# Shaping a minibinder against a GIY-YIG nuclease

The target is a GIY-YIG nuclease family protein from Paenibacillus, possibly a single domain of it. The binder is a helical miniprotein of 87 residues.

Target sequence: MEQERVIGVYEVTNTKNGRVFVGSSSNMNGAWSRARFELGFGVHPNKELQSDWKTYGADAFEFQVADQLKLKDKLRHDYKDVLDLTGEGEAARKMRDLRKDAIKLEEKWLELLREQGKNVYNK

Starting binder: GGKKYKIAAKLAEKLIIKVFRLIFSREPSEKNEEEIEESFVGLEDYIEDLILLNDDDDPEEREKIKDLLRRTRKARRDFERKIEARR

This is the structural model for those sequences.
């Protein structure tokens, strides 16, 4: 089933101290599962988030979609599984470009939070 | 570049092995089954993102990562079949 794909920016908030980790995903439906997987197995790239996960426990953290890319209808119908992408195909380039756009949106969101004085895990 | 993705791919491979060990070492229960399923979803998303972020620096490495995803998906389907057979 082709579900509408959400590509964009998410927040993981430590509800005990209010600190926020900002990330991005090309598949928001899996983003929280991936974050929990990384943190649960001790392999999350943010060391301070990883440390607080151990200290406060998984139940202390909440996940929220913060922002998303506005996708055209054809992109939703044309999305392909990553195994079907070729390195040179138009669909492969478009999906990689969307992932890079999500990273740029993440960077802008992070800058916004820092300007607002929010306490973030991101360096 | 490609060195960063090779390290990430080796880490993902080790994590697949750990997930397999968890599956085979525990008796299935409703709560364990959900935790295992969540771990597969997270691992698959991790590997899928590796594929997207690999700008074809190393096509051979990209194919290894794709094979890793295929093996992970097969393992998840095998797990799902096992828990359905349990009734």
């Amino acid at each position: 089933m082709e579900q509408e794909r959400v590509i964009g920016v998410y927040e993981v908030t430590n509800t005990k101290n209010g600190r926020v980790f900002v990330g991005s995903s090309s598949n928001m439906n899996g983003a929280w599962s991936r974050a929990r997987f990384e943190l649960g197995f001790g392999v999350h790239p943010n060391k301070e988030l990883q440390s607080d996960w151990k200290t406060y426990g998984a139940d202390a953290f909440e996940f929220q979609v913060a922002d998303q890319l506005k996708l055209k209808d054809k992109l939703r119908h044309d999305y392909k599984d990553v195994l079907d992408l070729t390195g040179e195909g138009e669909a492969a380039r478009k999906m990689r470009d969307l992932r890079k756009d999500a990273i740029k949106l993440e960077e802008k969101w992070l800058e916004l939070l820092r300007e607002q004085g929010k306490n973030v895990y991101n360096k | 570049g490609g060195k960063k993705y090779k390290i990430a791919a080796k880490l993902a491979e080790k994590l697949i092995i750990k997930v397999f060990r968890l599956i085979f070492s525990r008796e299935p229960s409703e709560k364990n089954e959900e935790e295992i399923e969540e771990s597969f979803v997270g691992l698959e998303d991790y590997i899928e993102d590796l594929i997207l972020l690999n700008d074809d620096d190393d096509p051979e490495e990209r194919e290894k990562i794709k094979d890793l995803l295929r093996r992970t998906r097969k393992a998840r389907r095998d797990f799902e079949r096992k828990i359905e057979a349990r009734r």

The target's site includes a helical stretch carrying Ser33, Arg34, Arg36, Phe37 and Phe41, another carrying Met95, Arg96 and Arg99, and nearby loops. All structures and outcomes here come from computational prediction, not measurement.

Each variant changes several binder residues and is compared with the template, the best design so far. Its changes are kept only if it becomes the new template.

## Helix 2 and its neighbours

Can Leu15Val + Tyr46Glu + Glu48Ile be regarded as beneficial for engaging the target?

Prediction: No, it is highly detrimental. In helix 2, the binder's Tyr46 lies against the target's Arg34 and Glu38. Glutamate keeps the arginine contact but puts two negative charges close together, a plausible cost. Meanwhile, Val15 in helix 1 retains the target's Phe37 and Phe41, and position 48 trades the target's Val82 for Leu85.

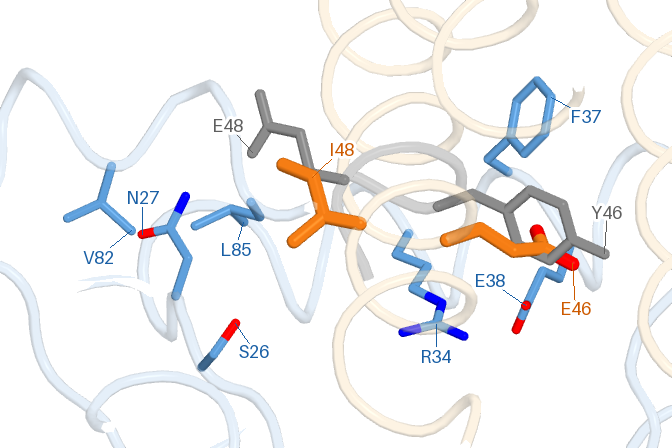
Tyr46Glu and Glu48Ile near target Arg34, Glu38 and Leu85, with old side chains gray, new ones orange and target residues blue. Here and below, any dashes link polar atoms that lie close in one sampled model; the text follows the consensus of the predictions, so the two can differ.

How does Ser39Ala + Leu43Ala + Asp45Leu + Leu52Val affect binding?

Prediction: Very unfavourably. Binder Ala43 still meets target Phe37, but with less hydrophobic surface to offer, and Leu45 puts an uncharged group beside target Arg34. Val52 exchanges the target's Met95 for Leu85, Arg96 and Arg99. Any of these helix 2 changes could contribute.

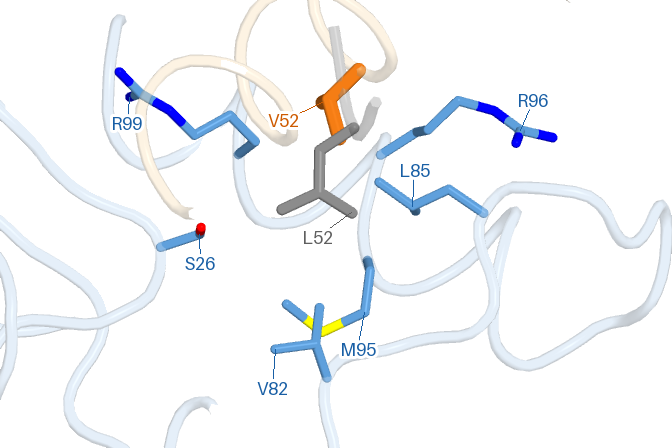
Leu52Val with target Leu85, Met95, Arg96 and Arg99.

Does Gly42Pro + Asp45Tyr + Asp49Asn + Leu53Phe favour binding or disfavour it?

Prediction: It strongly disfavours it, and no reliable pose emerges. In the template, binder Asp49 forms salt bridges with target Arg34 and Arg99, which neutral asparagine cannot do. Proline may also distort helix 2, though there are no new contacts to check this against.

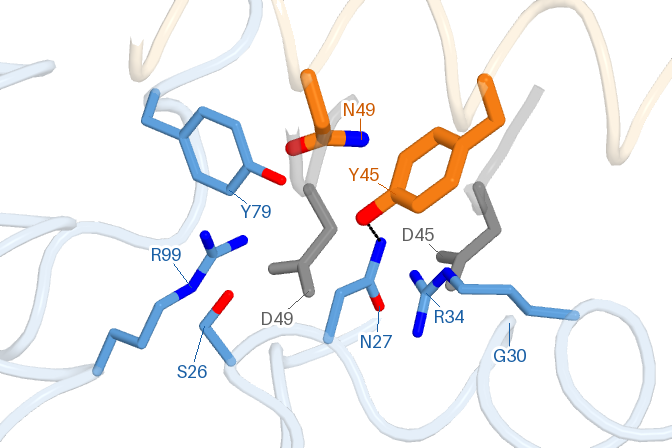
Asp45Tyr and Asp49Asn with target Gly30, Arg34 and Arg99.

Is Leu22Ile + Glu38Asp + Ser39Met beneficial for engagement?

Prediction: Yes, and this variant becomes the template. The shorter Asp38 keeps the hydrogen bond to target Ser33 and the salt bridge to Arg36, and now nestles against that serine. Ile22 in helix 1 newly reaches target Phe41, while Met39 only grazes Phe37. Elsewhere, binder Val19 meets target Phe37, and binder Asp45 pairs with target Arg34. The gain may reflect a snugger overall fit, but no single change can claim it.

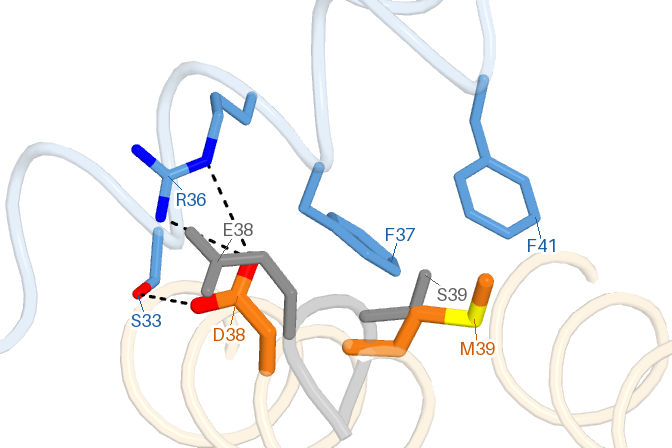
Glu38Asp and Ser39Met with target Ser33, Arg36, Phe37 and Phe41.

What is the effect of Gly42Asn + Leu43Thr + Asp45Val + Arg62Leu on binding?

Prediction: Binding suffers greatly. Valine cannot keep Asp45's salt bridge to target Arg34, and Thr43 nearly lets go of target Phe37, which Asn42 now touches. The binder shifts, and its Asp38 loses the target's Ser33 and Arg36. Position 62, in helix 3, has no lasting contact before or after.

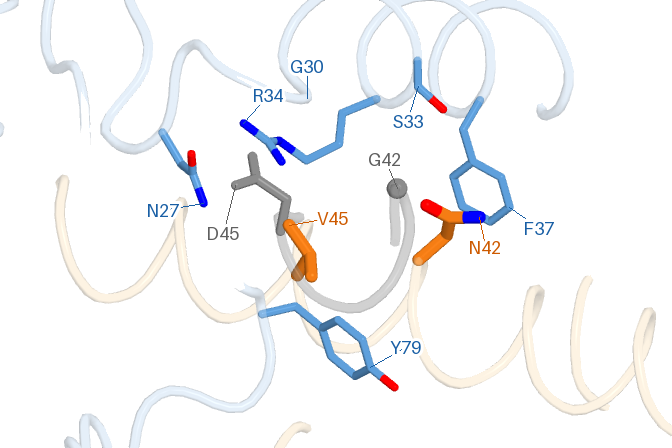
Asp45Val and Gly42Asn with target Ser33, Arg34 and Phe37.

## Helix 1 and the flanking contacts

Does Leu15Tyr + Gly42Gln + Asp45Asn + Leu52Glu help binding or hinder it?

Prediction: It hinders it severely, leaving no dependable pose. The template's Leu52 rests against target Met95, Arg96 and Arg99. Glutamate might seem suited to those arginines, but their long stems can also pack against a hydrophobic partner. With position 45 neutralised and position 42 enlarged too, the cause stays open.

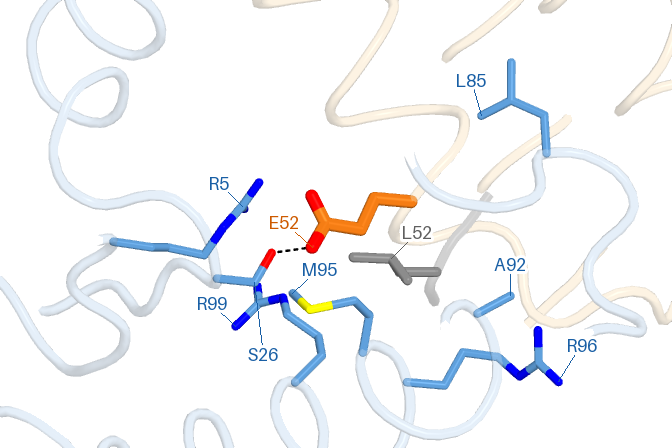
Leu52Glu with target Met95, Arg96 and Arg99.

Can Leu15Gln + Leu43Phe + Glu48Ser be considered beneficial?

Prediction: No, it is very detrimental. The template's Leu15 touches a hydrophobic patch made of target Phe37, Phe41 and Val43, whereas polar glutamine just brushes Val43. That lost packing is a likely cost. Binder Phe43 keeps its contact with target Phe37, and Ser48 contributes little contact.

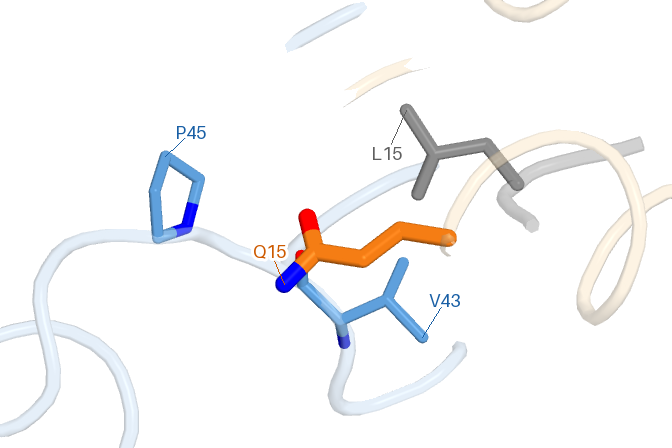
Leu15Gln near target Val43 and Pro45, with the old binder laid onto the new pose.

How would you characterise the effect of Leu53Met + Arg62Gln + Arg73Asn?

Prediction: Neutral, with binding about the same, so the template stays. Met53, another flexible hydrophobic residue, keeps leucine's contact with target Arg99 and adds Ile103. The two helix 3 arginines had little contact to lose. Binder Asp45 drops its salt bridge to target Arg34, so that bond may be dispensable or its loss offset.

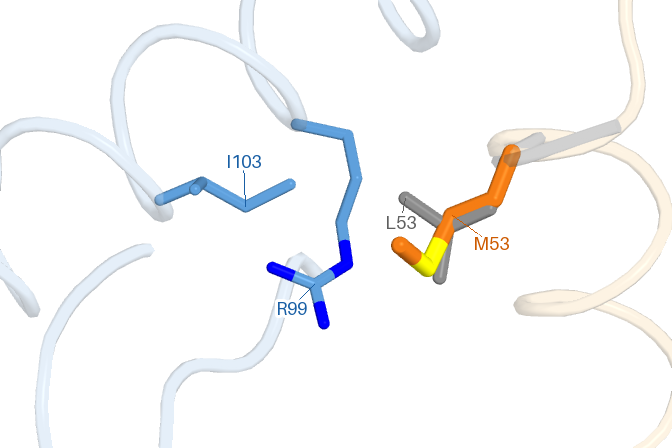
Leu53Met with target Arg99 and Ile103.

Does Leu11Met + Glu48Pro + Asp49Thr favour or disfavour binding?

Prediction: It disfavours it heavily. Thr49 still touches target Arg34 but gives up the salt bridges to it and Arg99. Pro48 meets target Leu85, though proline may strain helix 2. The pose moves, and in helix 1, Met11 loses leucine's hold on target Val43.

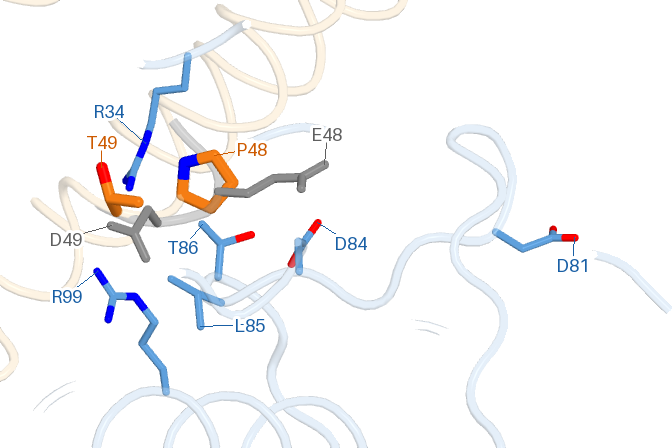
Asp49Thr and Glu48Pro with target Arg34, Leu85 and Arg99.

Is Leu15Ile + Asp49Gly + Arg62Gly + Lys66Glu good for engagement?

Prediction: No, it does substantial harm. Gly49 has no side chain to pair with the target's arginines, and binder Leu53 comes away from target Arg99 as well. Ile15 keeps the target's Phe37 and Val43 but misses Phe41. Glu66 settles against target Thr86, while two new glycines may weaken the binder's helices.

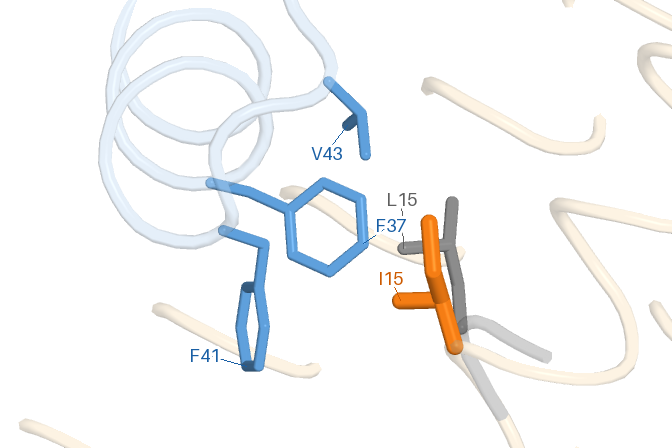
Leu15Ile with target Phe37, Phe41 and Val43.

## Around the target's Arg34

What does Asp45Asn + Tyr46Gln + Asp49Thr + Lys66Thr do to binding?

Prediction: Binding suffers badly. Asn45 makes a hydrogen bond to the backbone of target Asn27, and Gln46 and Thr49 make hydrogen bonds to target Arg34. However, the salt bridges from both aspartates are gone, as is tyrosine's contact with target Glu38. Neutral hydrogen bonds appear to be a poor substitute for opposite charge here.

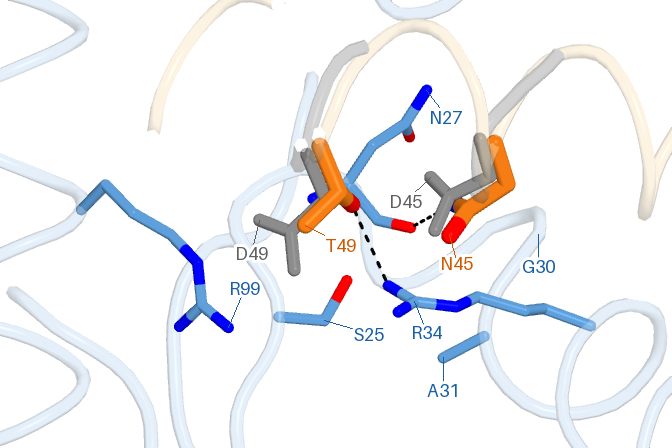
Asp45Asn and Asp49Thr with target Asn27, Arg34 and Arg99.

Does Leu15Val + Gly42Tyr + Asp45Asn + Asp49Tyr work for binding or against it?

Prediction: Strongly against it, with no trustworthy placement of the binder. Both acids facing target Arg34 disappear. A large ring also replaces Gly42, which in the template skims target Ser33, Arg34 and Phe37. Lost charge and crowding are both plausible causes.

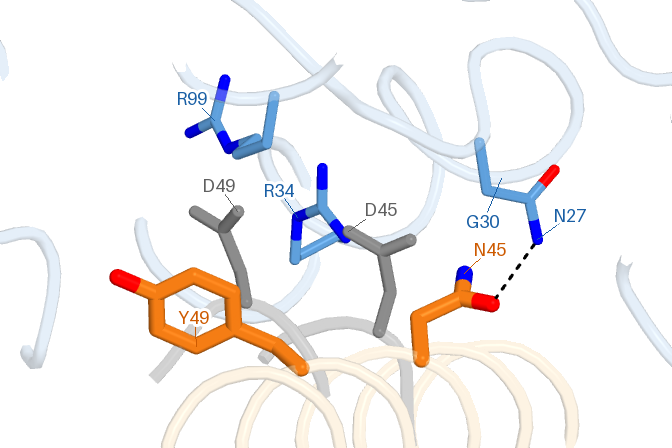
Asp49Tyr and Asp45Asn with target Gly30, Arg34 and Arg99.

## The hydrophobic patch and the interface edges

Can Leu15Lys + Glu48Tyr + Arg62Trp be regarded as beneficial?

Prediction: No, it is markedly detrimental. Two positions without stable contacts acquire them: Tyr48 with target Tyr79 and Leu83, and Trp62 with target Leu85. Charged Lys15, though, keeps only target Val43 and loses both phenylalanines. The added aromatic contacts may be worth less than the packing surrendered.

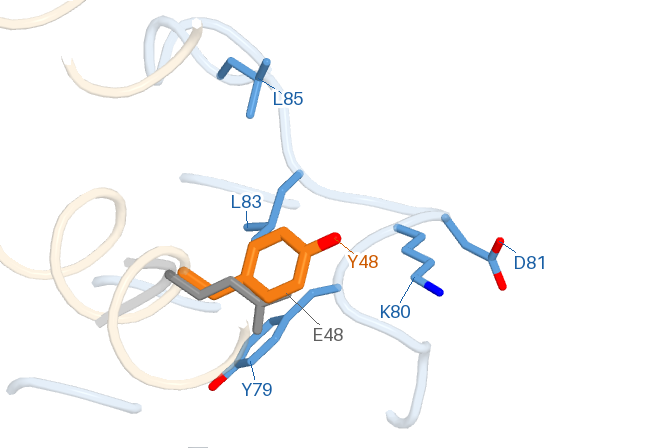
Glu48Tyr with target Tyr79, Leu83 and Leu85.

What effect does Leu15Phe + Gly42Leu + Asp45Phe have on binding?

Prediction: An unfavourable one. Phe15 holds target Phe37 and Val43, and Leu42 presses on target Ser33, Arg34 and Phe37. Phe45 leaves target Arg34, gaining Asn27 and Tyr79. The binder shifts and its Asp38 loses the target's Ser33 and Arg36, suggesting that the added bulk displaces existing polar contacts.

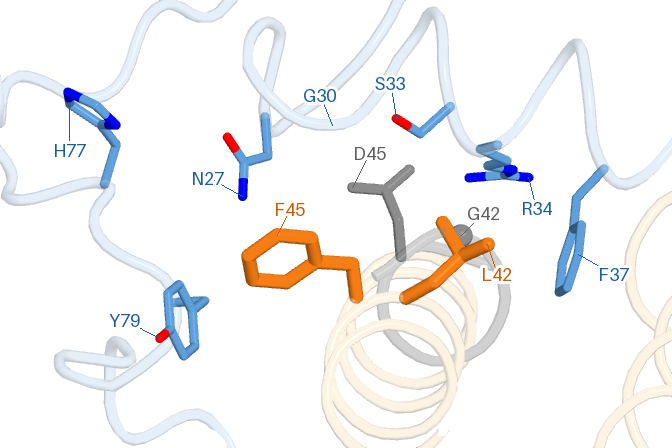
Asp45Phe and Gly42Leu with target Asn27, Ser33, Arg34, Phe37 and Tyr79.

Does Arg21Asp + Ile51Glu + Pro59Lys + Arg76His favour binding or disfavour it?

Prediction: Neither, it seems, and the template stands. None of these positions had a lasting target contact, and only Glu51 in helix 2 gains one, a salt bridge to target Arg96. An extra ion pair at the edge need not bring a net gain, perhaps because water competes for both charges.

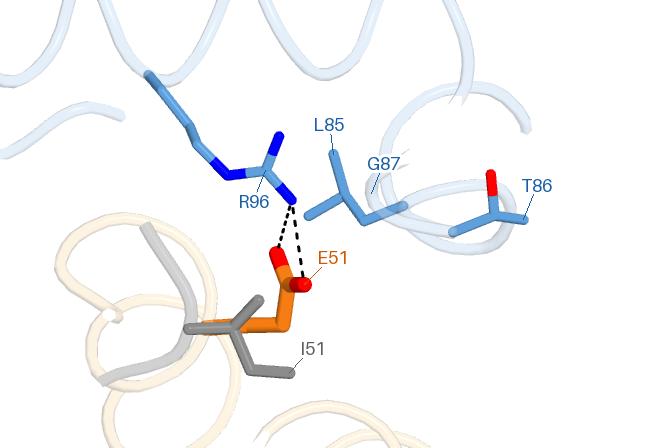
Ile51Glu with target Leu85, Thr86 and Arg96.

## Along the length of helix 2

Is Glu48Asp + Leu52Tyr + Arg62Lys beneficial for engaging the target?

Prediction: No, it is deeply detrimental. The larger Tyr52 keeps target Met95 and Arg99 but swaps Arg96 for Ser26. Lys62 sits near the like-charged target Arg96, and Asp48 makes no stable contact. The pose shifts and binder Leu15 leaves target Phe37 and Phe41, possibly because the tyrosine needs more room.

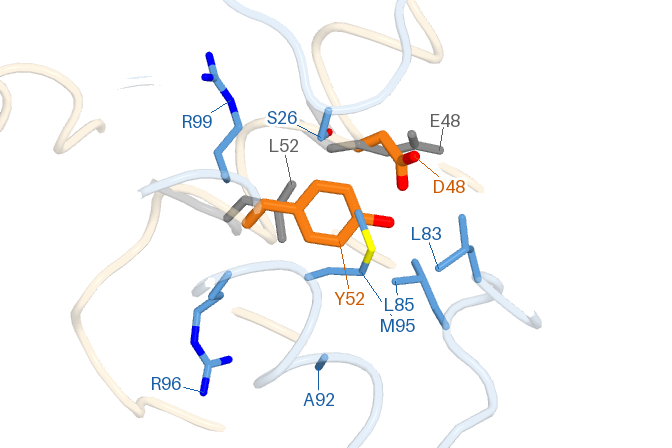
Leu52Tyr and Glu48Asp with target Ser26, Met95, Arg96 and Arg99.

How does Asp38Tyr + Gly42Met + Glu48Met + Arg62Lys affect binding?

Prediction: Binding suffers. Tyr38 forfeits the hydrogen bond to target Ser33 and the salt bridge to Arg36. Met42 lies against target Ser33 and Phe37, while binder Val41 and Leu43 lose those respective partners, as though pushed aside. Met48 reaches target Leu85 and Lys62 pairs with target Glu88, apparently without making up the difference.

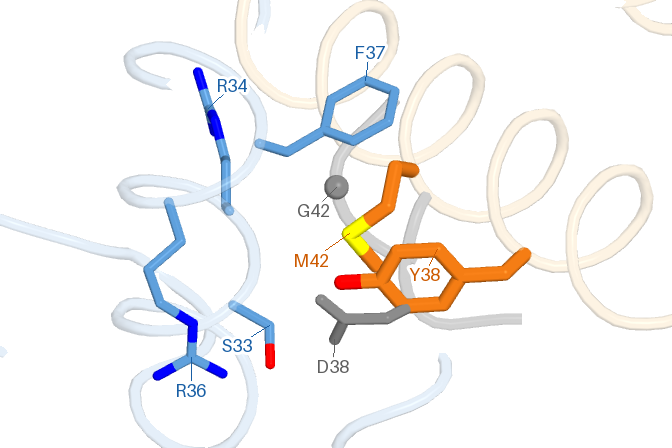
Gly42Met and Asp38Tyr with target Ser33, Arg36 and Phe37.

Does Gly42Tyr + Leu43Asp + Leu53Met help or hinder binding?

Prediction: It hinders it greatly, and no convincing pose is found. Leu53Met appeared in a neutral variant earlier, so suspicion falls on the other two changes. One puts bulk in glycine's place, and the other puts a charge where leucine met the ring of target Phe37.

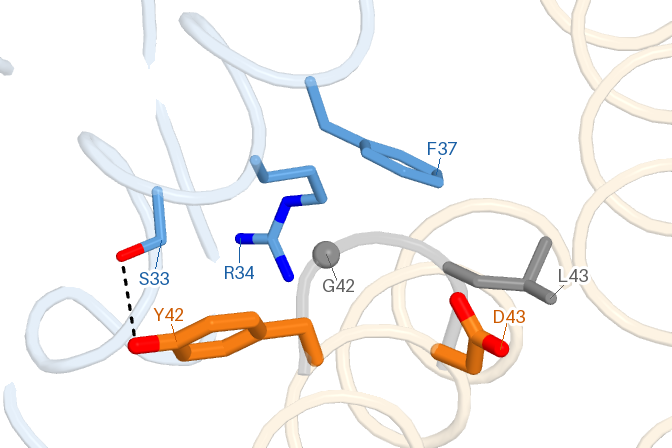
Gly42Tyr and Leu43Asp with target Ser33, Arg34 and Phe37.

Can Phe20Lys + Asp49Glu + Asp56Glu + Arg62Leu be regarded as beneficial?

Prediction: Yes, and it becomes the template. Glu49 preserves the salt bridges to target Arg34 and Arg99, and its longer side chain adds a hydrogen bond to target Ser26. The other three positions have no persistent target contact before or after. Helix 1 also changes its grip: binder Leu15 leaves the hydrophobic patch, while Leu11 gains target Phe37 and Phe41, and Lys14 gains Phe41. Glu49 is a tempting explanation, but it is never tested alone.

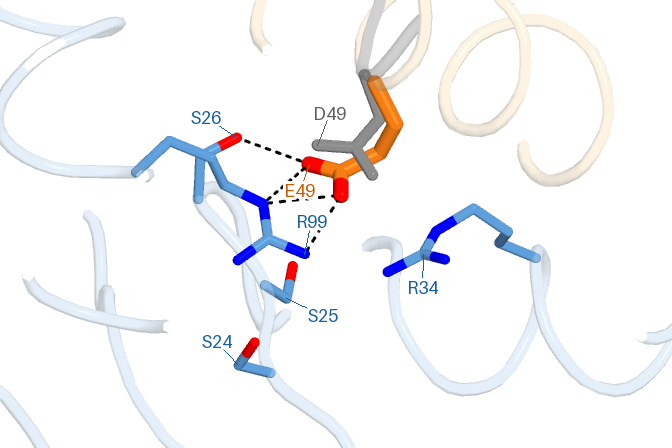
Asp49Glu with target Ser26, Arg34 and Arg99.

## The whole interface

This last template is the best design overall, carrying Phe20Lys + Leu22Ile + Glu38Asp + Ser39Met + Asp49Glu + Asp56Glu + Arg62Leu. It is predicted to bind far better than the starting design, with a confidently modelled interface.

Final binder: GGKKYKIAAKLAEKLIIKVKRIIFSREPSEKNEEEIEDMFVGLEDYIEELILLNDEDDPEELEKIKDLLRRTRKARRDFERKIEARR

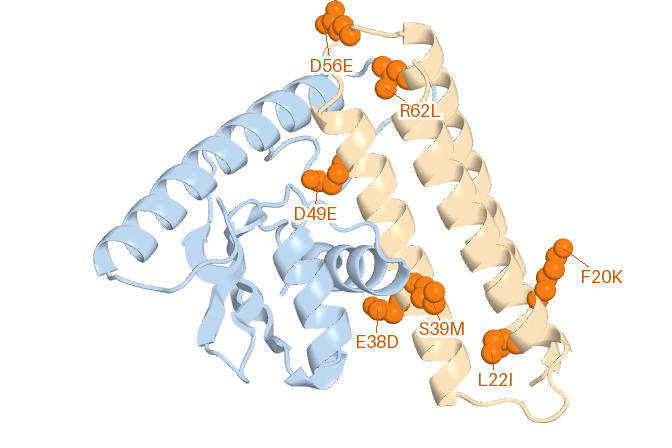
The final complex, with the target pale blue, the binder pale orange and side chains that differ from the start as orange spheres.

The predictions favour a row of acids along binder helix 2: Asp38 facing the target's Ser33 and Arg36, Asp45 facing its Arg34, and Glu49 spanning its Arg34 and Arg99. Beside them, binder Tyr46 covers target Arg34 and Glu38.

They also favour hydrophobic packing on either side. Binder Leu11, Met39 and Leu43 share the target's Phe37, Phe41 and Val43 patch, while binder Leu52 and Leu53 lie against the target helix bearing Met95 and Arg99. Leucine looks the safest choice at binder position 15 too, since every variant replacing it fares worse, although its own contacts fade in the final model.

The things to avoid, as far as these combined changes can show, are neutralising the acids, replacing Gly42 with anything larger, putting proline within helix 2, and making the hydrophobic contact positions polar. Extra contacts at the edges bring no predicted gain when the central ones are given up.